The target was cupin from Rhizobiaceae.

Target sequence: MASESQSIVLGPDGGRRYDMGAIQAVFKADGPETQGRFSISEWWVEARHEGPGAHKHDDNDEIFYVIEGAASILVGDAWHQMAKGSICVIPRGTMHDFRNASTSRMGLLNVFVGGPFEEMMPAIVDWYCDNPAKRLD

Starting antibody, heavy and light variable domains, each numbered sequentially: VH: EVQLQQSGAELVRAGSSVKMSCKASGYTFTDYNINWVKQRPGQGLEWIGYIKPENGKTKYNEKFKGKTTLTVDKSSSTAYMQLRSLTSEDSAVYFCARLDDEGPYRRLDYWGQGTTLTVSS VL: DIQMTQTTSSLSASLGDRVTISCRASQDVIRLLNWYQQKPDGTVSLLIYYASTLASGVPSRFSGSGSGTDYSLTISNLEQEDIATYFCQQHYIRPATFGGGTKLEIK

Co-folded model of the target and the binder:
Amino acid sequence: MASESQSIVLGPDGGRRYDMGAIQAVFKADGPETQGRFSISEWWVEARHEGPGAHKHDDNDEIFYVIEGAASILVGDAWHQMAKGSICVIPRGTMHDFRNASTSRMGLLNVFVGGPFEEMMPAIVDWYCDNPAKRLD
Amino acid sequence: EVQLQQSGAELVRAGSSVKMSCKASGYTFTDYNINWVKQRPGQGLEWIGYIKPENGKTKYNEKFKGKTTLTVDKSSSTAYMQLRSLTSEDSAVYFCARLDDEGPYRRLDYWGQGTTLTVSS
Amino acid sequence: DIQMTQTTSSLSASLGDRVTISCRASQDVIRLLNWYQQKPDGTVSLLIYYASTLASGVPSRFSGSGSGTDYSLTISNLEQEDIATYFCQQHYIRPATFGGGTKLEIK
């Protein structure tokens, strides 16, 4: 009720943080705050590390925007090398992944359209606890 | 071609220990966790725990801590489960199963044939 | 621990029927729910994960649905080989827990 249709204004340190070792996430908007329409998060990956592995979402689109460093993003069958300021839009049902093949830290803004992605975070953190992100090479 | 071949049926006395095996083939053994599941007749399935073959790390269902020890031998691609201080409640079929991890979308995609344990008093 | 309940322990149906098997969780499992099939010989295989995603090689007559606490497995056009016990499993919060199973028989 009070959180419905409310403006969200956060400084750079705002949000809910999830530590997965070489990968960290900061959630800036959760599903309940947007009436289930989307969630917004930042994803930070240390140099030379793999991401979550190829996966897809049947009910949600995703948007990735590179806010720092350079990203390698899998969209369907092809890896795309994305400089800072690059964007990709991943329709639901499309296989995707990301990784940091560079020598500096990578930051991605993620918009998860059509649902509350943050509900997955307890399971994702638990998964990374058992499956630390691997270094490339 | 993925296969998990479990050791044969065991008949053991109450109070003793047993160690059963699960030999993996058809994939890279260190890429997937091996889970163990208990099934008693007329009852559902219970998750026991898993072991990560790459480094030997384990996670146990709290119910089975102290009862169970999970180990691996990477050179033979074999996982082991030891059960100690056996009672009649330990009589069951025990399965090993490979955990396919895709972030939070965990699932047991290949199962061994099961090992039947009978505990006699 | 999250309790998984399959209130129907056995179910009889005819070849060609559409069958629905239910599973209820004691709390929201956010679709992190799997379905397994155990044949009469004891062989266990994965059917569905993430509530509705078919595992590789599973016939399209199997489908899964549900959200929150209520989930279902549907078998359309029932075949002889579908005689089995079906288990749901949540993998949201450790320990992973299973339903009690639903035995499907063909009349």
């Amino acid at each position: 009720m009070a959180s419905e249709s409310q403006s969200i204004v956060l400084g750079p340190d705002g949000g809910r943080r999830y530590d997965m070792g070489a990968i960290q996430a900061v959630f800036k908007a959760d599903g309940p705050e947007t009436q289930g329409r989307f969630s917004i998060s930042e994803w930070w990956v240390e140099a030379r590390h793999e991401g979550p592995g190829a996966h897809k979402h049947d009910d949600n689109d995703e948007i990735f925007y590179v806010i720092e460093g350079a990203a390698s993003i899998l969209v369907g069958d092809a890896w795309h090398q994305m400089a800072k300021g690059s964007i990709c839009v991943i329709p639901r049902g499309t296989m995707h992944d990301f990784r940091n093949a560079s020598t500096s830290r990578m930051g991605l803004l993620n918009v998860f359209v059509g649902g509350p992605f943050e509900e997955m975070m307890p399971a994702i953190v638990d998964w990374y606890c058992d499956n630390p992100a691997k270094r490339l090479d | 071609e993925v296969q998990l071949q479990q050791s044969g049926a065991e008949l053991v006395r109450a109070g003793s220990s047993v160690k059963m095996s699960c030999k993996a083939s058809g994939y890279t053994f260190t890429d997937y966790n091996i889970n163990w599941v208990k099934q008693r007749p007329g009852q559902g399935l219970e998750w026991i725990g898993y072991i990560k073959p790459e480094n030997g790390k384990t996670k146990y269902n709290e119910k089975f801590k102290g009862k169970t020890t999970l180990t691996v031998d990477k050179s033979s691609s074999t996982a082991y489960m030891q059960l100690r201080s056996l009672t009649s409640e330990d009589s069951a079929v025990y399965f090993c199963a490979r955990l396919d991890d895709e972030g939070p979308y965990r699932r047991l995609d290949y199962w061994g044939q099961g090992t039947t344990l009978t505990v006699s008093s | 621990d999250i309790q998984m309940t399959q209130t129907t322990s056995s179910l009889s149906a005819s070849l060609g029927d559409r069958v629905t098997i239910s599973c209820r969780a004691s709390q929201d499992v956010i679709r992190l729910l799997n379905w397994y099939q155990q044949k009469p010989d004891g062989t266990v295989s994965l059917l569905i994960y993430y509530a509705s995603t078919l595992a590789s090689g599973v016939p399209s007559r199997f489908s899964g649905s549900g959200s929150g606490t209520d989930y279902s497995l549907t078998i359309s056009n029932l075949e002889q080989e579908d005689i089995a016990t079906y288990f749901c499993q949540q993998h949201y919060i450790r320990p992973a827990t299973f339903g009690g199973g639903t035995k499907l028989e063909i009349k």

Every verdict on binding below is a prediction derived from scoring a modelled interface; like the structures themselves, it was computed, not measured.

### Round 1: heavy Asp31

The first substitution was asparagine in place of heavy Asp31, in CDR-H1. The aspartate had no steady contact with the target. The change is predicted to be harmless, with affinity about level, and the working design stayed as it was. Asn31 made no steady contact either. Removing a negative charge here probably mattered little because the side chain was not engaged.

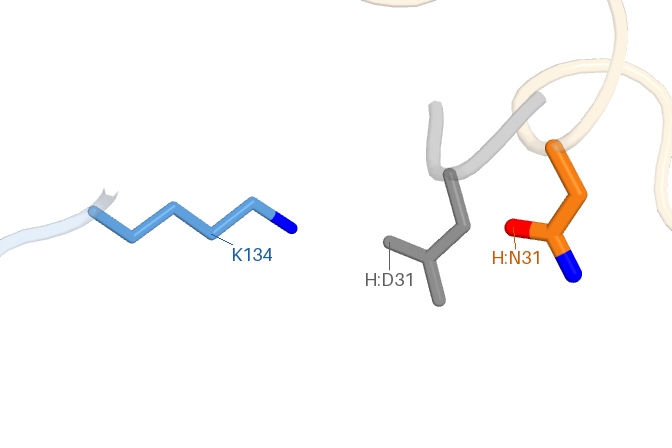
Close-up of asparagine in place of heavy Asp31, with target Lys134 drawn; the old side chain is gray, the new one orange and the target's residues blue. Only one of the repeated predictions is pictured each time, with dashes for its possible hydrogen bonds; the description keeps to bonds found in a majority of the models.

### Round 2: heavy Arg106 to serine

Serine was placed at heavy position 106, in CDR-H3. The arginine there formed salt bridges with target Asp126 and Asp130 and lay against target Trp127. Predicted affinity decreased sharply, so Arg106 was retained. The model gave no reliable placement for Ser106, and its contacts cannot be read. A likely reason is that serine, small and polar, offers neither a positive charge for the aspartates nor a greasy surface for the tryptophan.

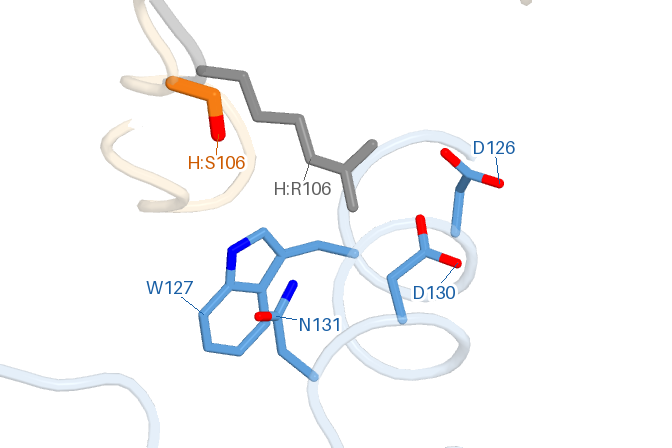
Close-up of serine in place of heavy Arg106, laid onto the earlier design's pose, with target Asp126, Trp127, Asp130 and Asn131 drawn.

### Round 3: heavy Arg106 to histidine

Histidine in place of heavy Arg106 put an aromatic ring where the arginine had bridged Asp126 and Asp130 and covered Trp127. This too is predicted to bind far worse, and the working design did not change. Again the pose was too uncertain to show what the new residue touched. Histidine is mostly uncharged near neutral pH, so it was probably a poor substitute for arginine's lasting positive charge, while remaining polar beside the tryptophan.

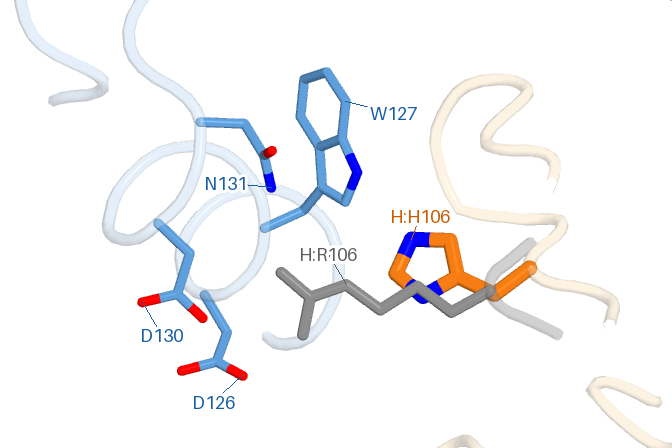
Close-up of histidine in place of heavy Arg106, with target Asp126, Trp127, Asp130 and Asn131 drawn.

### Round 4: heavy Asp101

Next came lysine in place of heavy Asp101, also in CDR-H3. The aspartate hydrogen-bonded to target Trp127 and Asn131 and packed against Trp127. The substitution is predicted to diminish binding, and Asp101 was kept. Lys101 could not be placed with confidence. Lysine reverses the charge and is longer, so it probably could not reproduce the aspartate's hydrogen bonds.

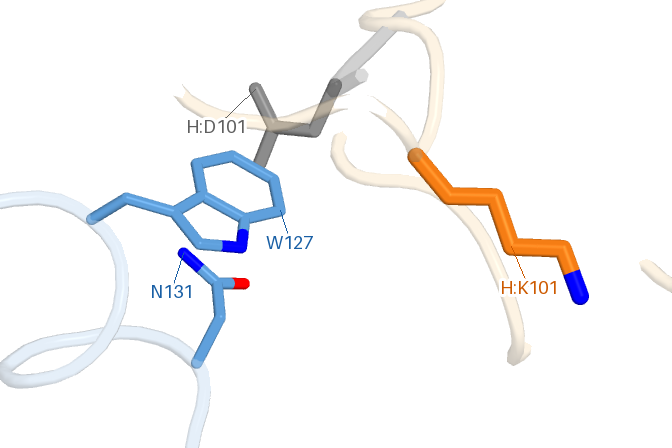
Close-up of lysine in place of heavy Asp101, with target Trp127 and Asn131 drawn.

### Round 5: heavy Asp101 and heavy Pro104

Two CDR-H3 substitutions were made together: asparagine in place of heavy Asp101 and valine in place of heavy Pro104. Asp101 held the hydrogen bonds to Trp127 and Asn131, while Pro104 packed on target Met120, Ala123 and Ile124. The pair is predicted to be very harmful, and neither substitution was carried forward. No trustworthy pose emerged for either residue. Asparagine stays polar but loses the charge, and valine stays hydrophobic but changes the shape; which of them did the damage cannot be told.

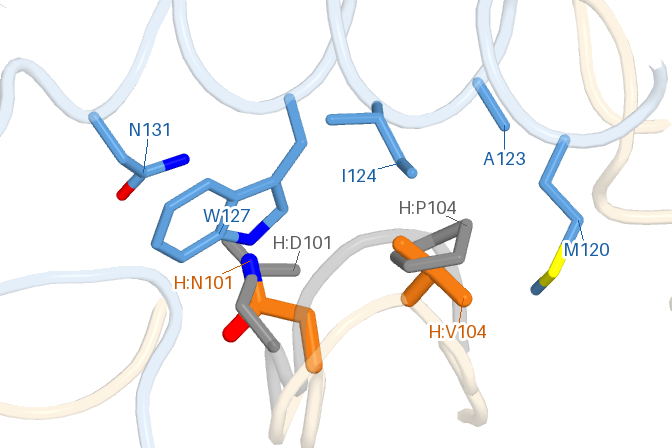
Close-up of valine in place of heavy Pro104 and asparagine in place of heavy Asp101, with target Met120, Ala123, Ile124, Trp127 and Asn131 drawn.

### Round 6: heavy Pro104 and light Leu32

This round paired serine in place of heavy Pro104 with phenylalanine in place of light Leu32, in CDR-L1. Pro104 packed on Met120, Ala123 and Ile124, and Leu32 also rested on Met120. Predicted affinity fell steeply, and the working design was left alone. The new contacts could not be resolved. Serine is a poor match for a hydrophobic patch and phenylalanine is bulkier than leucine, so either might have contributed; the round does not separate them.

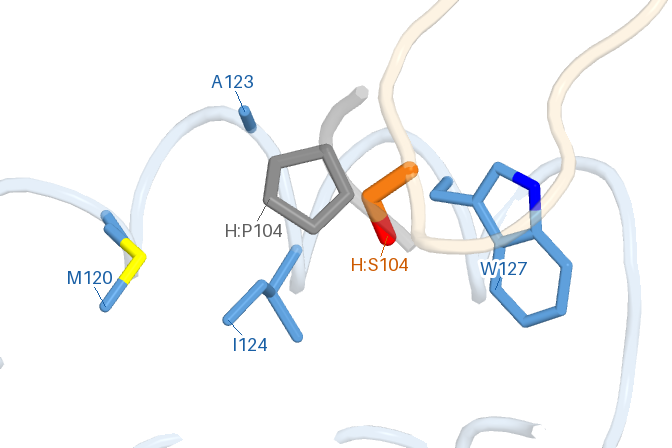
Close-up of serine in place of heavy Pro104, with target Met120, Ala123, Ile124 and Trp127 drawn.

### Round 7: light Arg31

Asparagine was put in place of light Arg31, in CDR-L1, a residue without steady target contact. Predicted affinity stayed about the same, and the arginine was kept. Asn31 was equally unengaged, which probably explains why losing the positive charge cost so little.

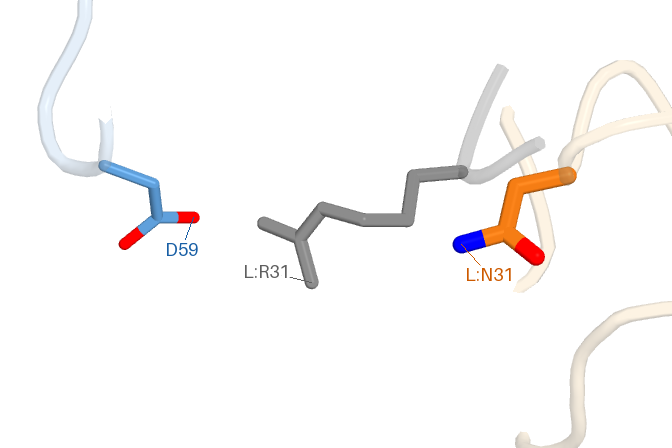
Close-up of asparagine in place of light Arg31, with target Asp59 drawn.

### Round 8: heavy Arg106 to valine

Valine in place of heavy Arg106 removed the charge that had paired with Asp126 and Asp130, along with the long side chain lying on Trp127. The substitution is predicted to be harmless: binding came out about level, and Arg106 remained in the working design. Yet Val106 had no steady contact, and two interactions elsewhere disappeared, heavy Asp101's hydrogen bond to Asn131 and light Arg94's salt bridge with Asp126. These losses do not explain an even result. Perhaps a hydrophobic residue is tolerated beside Trp127 where small or polar ones are not.

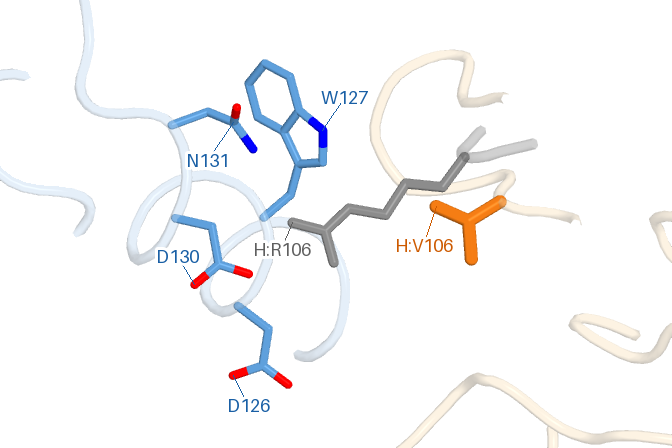
Close-up of valine in place of heavy Arg106, with target Asp126, Trp127, Asp130 and Asn131 drawn.

### Round 9: heavy Arg106 to aspartate

Aspartate in place of heavy Arg106 reversed the charge facing Asp126 and Asp130. It is predicted to bind far worse, and the arginine stayed. No dependable pose was obtained for Asp106. Repulsion between like charges is the probable reason.

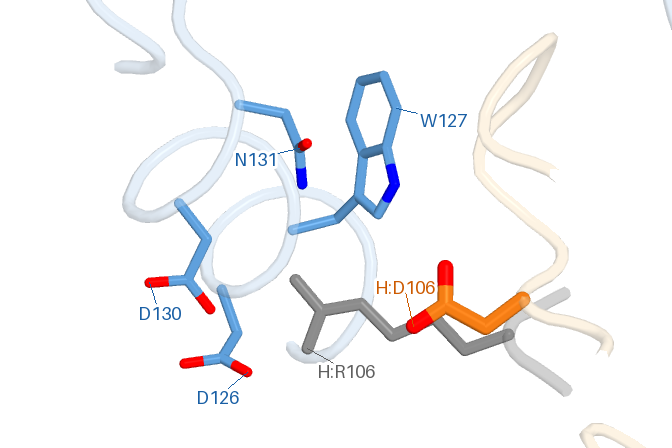
Close-up of aspartate in place of heavy Arg106, with target Asp126, Trp127, Asp130 and Asn131 drawn.

### Round 10: light Arg94

Lysine replaced light Arg94, in CDR-L3, which formed salt bridges with the same two target residues, Asp126 and Asp130. Predicted affinity increased, and Lys94 entered the working design. The lysine kept both salt bridges, as its positive charge would allow. The contacts do not show why it should surpass arginine.

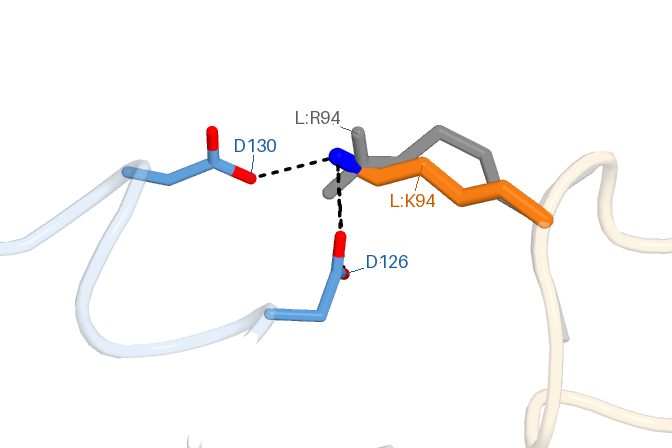
Close-up of lysine in place of light Arg94, with target Asp126 and Asp130 drawn.

### Round 11: heavy Gly103

Isoleucine was introduced in place of heavy Gly103, in CDR-H3. The glycine, having no side chain, made only slight contact with Trp127. The substitution is predicted to boost binding greatly, and Ile103 was carried forward. It packed on target Pro52, His55, Ile124, Trp127 and Tyr128. Heavy Glu54 also gained a salt bridge with Lys134, and light Tyr50 now packed on Met120. In exchange, heavy Pro104 lost Ile124, while heavy Tyr105 and light Leu32 lost Met120. The likely gain came from filling a largely hydrophobic area that glycine had left open.

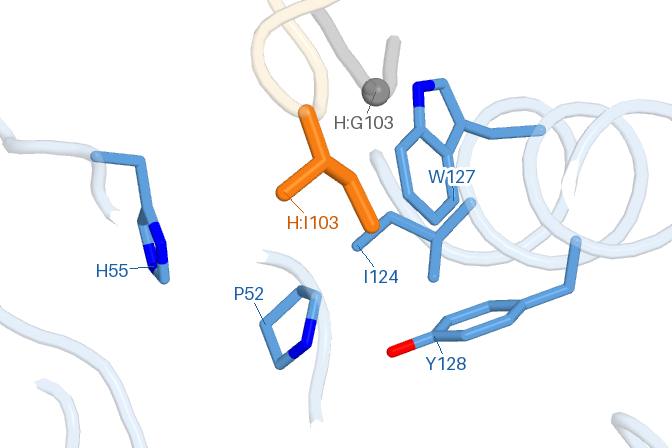
Close-up of isoleucine in place of heavy Gly103, with target Pro52, His55, Ile124, Trp127 and Tyr128 drawn.

### Round 12: light Ile93 to valine

Valine took the place of light Ile93, in CDR-L3, which had no steady contact in the working design. Predicted affinity was essentially unchanged, and isoleucine was kept. Val93 did pack on target Pro122, but heavy Pro104 lost its packing on Met120. One small hydrophobic contact may have offset the other.

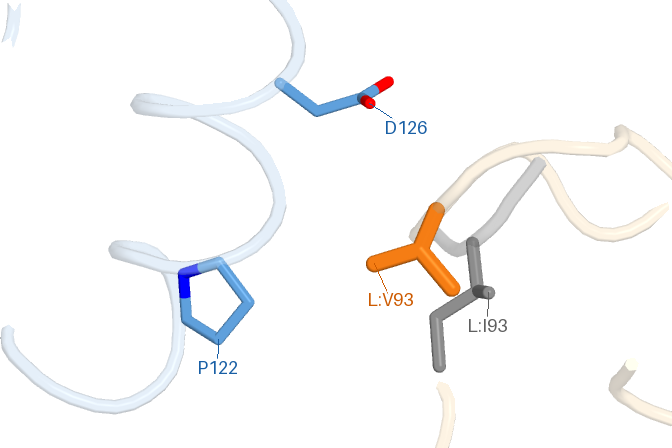
Close-up of valine in place of light Ile93, with target Pro122 and Asp126 drawn.

### Round 13: heavy Arg106 and light Tyr50

Lysine in place of heavy Arg106 was combined with glycine in place of light Tyr50, in CDR-L2. Arg106 bridged Asp126 and Asp130 and packed on Trp127; Tyr50 packed on Met120. Together they are predicted to bind worse, and both original residues stayed. Lys106 kept all of the arginine's listed contacts, whereas Gly50 had none. The missing tyrosine side chain is therefore the likelier cause, though neither substitution was tested alone.

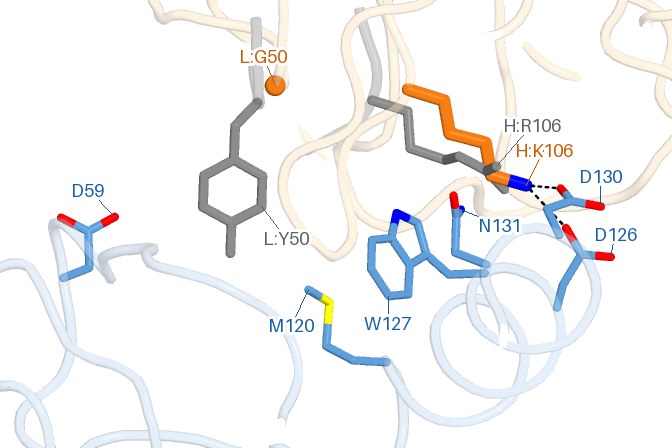
Close-up of lysine in place of heavy Arg106 and glycine in place of light Tyr50, with target Asp59, Met120, Asp126, Trp127, Asp130 and Asn131 drawn.

### Round 14: heavy Pro104 and light Ile30

Leucine in place of heavy Pro104 was joined by alanine in place of light Ile30, in CDR-L1. By this stage Pro104 packed only on Met120, while Ile30 touched Glu119 and Met120. The pair is predicted to be helpful, and both substitutions joined the working design. Leu104 reached Met120 and Ile124, and Ala30 still touched Glu119 and Met120. Light Ile93 gained packing on Asp126, and light Lys94 gained hydrogen bonds with Asp126. Lost were heavy Lys52's hydrogen bond to Asn131, heavy Glu54's salt bridge with Lys134 and heavy Lys57's hydrogen bond to the backbone of Cys129. Leucine's larger hydrophobic surface may have helped, but the credit cannot be divided.

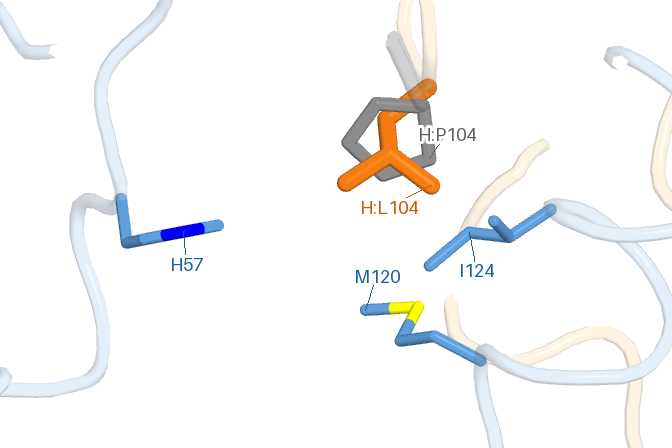
Close-up of leucine in place of heavy Pro104, with target His57, Met120 and Ile124 drawn.

### Round 15: heavy Tyr50 and light Ile93

Asparagine in place of heavy Tyr50, in CDR-H2, was tried with tyrosine in place of light Ile93. Heavy Tyr50 hydrogen-bonded to and packed on Asp130; Ile93 packed on Pro122 and Asp126. The combination is predicted to diminish binding, and neither substitution was kept. Both new residues lacked steady contacts. Heavy Tyr105 gained packing on His55, but heavy Arg106 lost Trp127, light Ala30 lost Met120 and light Tyr50 lost a hydrogen bond to Asp59. Heavy Asp101 also came close to Asp130, a like charge. Lost contacts at both sites probably contributed, in unknown shares.

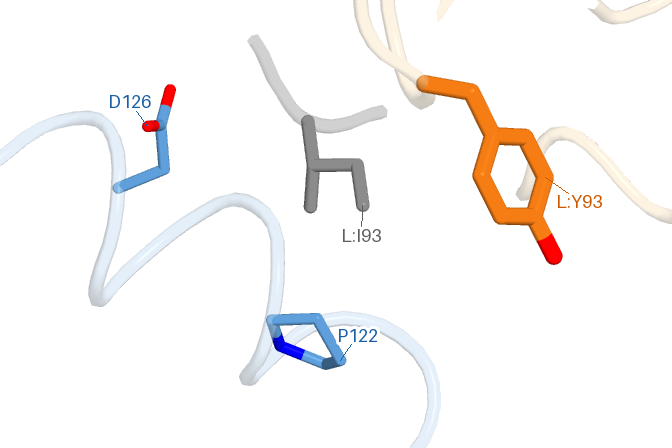
Close-up of tyrosine in place of light Ile93, with target Pro122 and Asp126 drawn.

### Round 16: light Ala96

Threonine in place of light Ala96, in CDR-L3, altered a residue with no steady target contact. Binding is predicted to be about the same, and alanine was retained. Thr96 made no steady contact either, so its added size and polarity probably had nothing to act on.

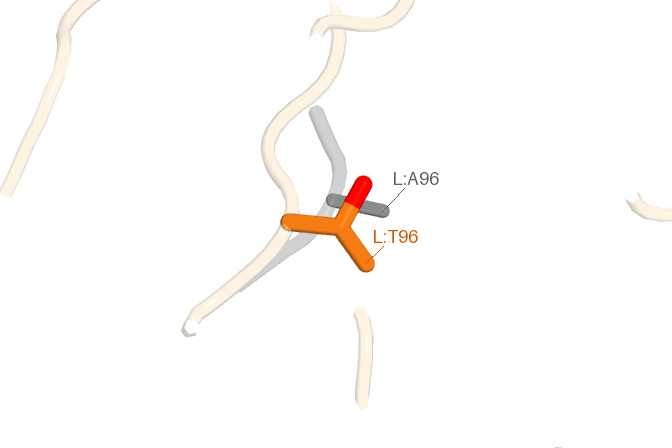
Close-up of threonine in place of light Ala96, with no target residue close enough to be drawn.

### Final design

The best design overall was the one reached in Round 14, carrying heavy Ile103 and Leu104 and light Ala30 and Lys94. It is predicted to bind far better than the starting antibody.

Final antibody, heavy and light variable domains: VH: EVQLQQSGAELVRAGSSVKMSCKASGYTFTDYNINWVKQRPGQGLEWIGYIKPENGKTKYNEKFKGKTTLTVDKSSSTAYMQLRSLTSEDSAVYFCARLDDEILYRRLDYWGQGTTLTVSS VL: DIQMTQTTSSLSASLGDRVTISCRASQDVARLLNWYQQKPDGTVSLLIYYASTLASGVPSRFSGSGSGTDYSLTISNLEQEDIATYFCQQHYIKPATFGGGTKLEIK

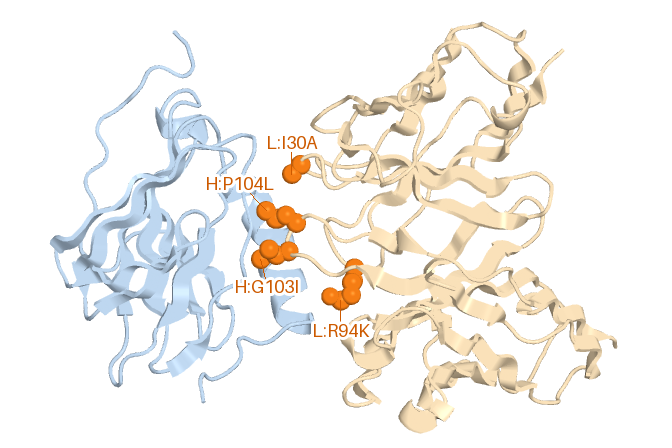
The whole final complex, with the target pale blue, the binder pale orange and the side chains that differ from the start shown as orange spheres.

### What this target wants from a binder

The predictions favor hydrophobic side chains in the middle of CDR-H3. Isoleucine at heavy 103 has the clearest support, lying against Pro52, His55, Ile124 and Trp127. Leucine at heavy 104 suits Met120 and Ile124, though it was tested only alongside light Ala30. Serine and valine at 104 appeared in poor pairs, so their own effects remain open.

Around Asp126 and Asp130, the predictions favor positive charge: lysine at light 94 and arginine at heavy 106. At heavy 106, serine, histidine and especially the like-charged aspartate are best avoided. Valine held level there, so the charge does not seem strictly essential.

Heavy Asp101 is worth keeping for its hydrogen bonds to Trp127 and Asn131; lysine there was unfavorable. Tyrosine at heavy 50 and light 50, and isoleucine at light 93, also look worth keeping, but the evidence comes from paired substitutions. Heavy 31, light 31 and light 96 tolerated the changes tried and offered no predicted gain.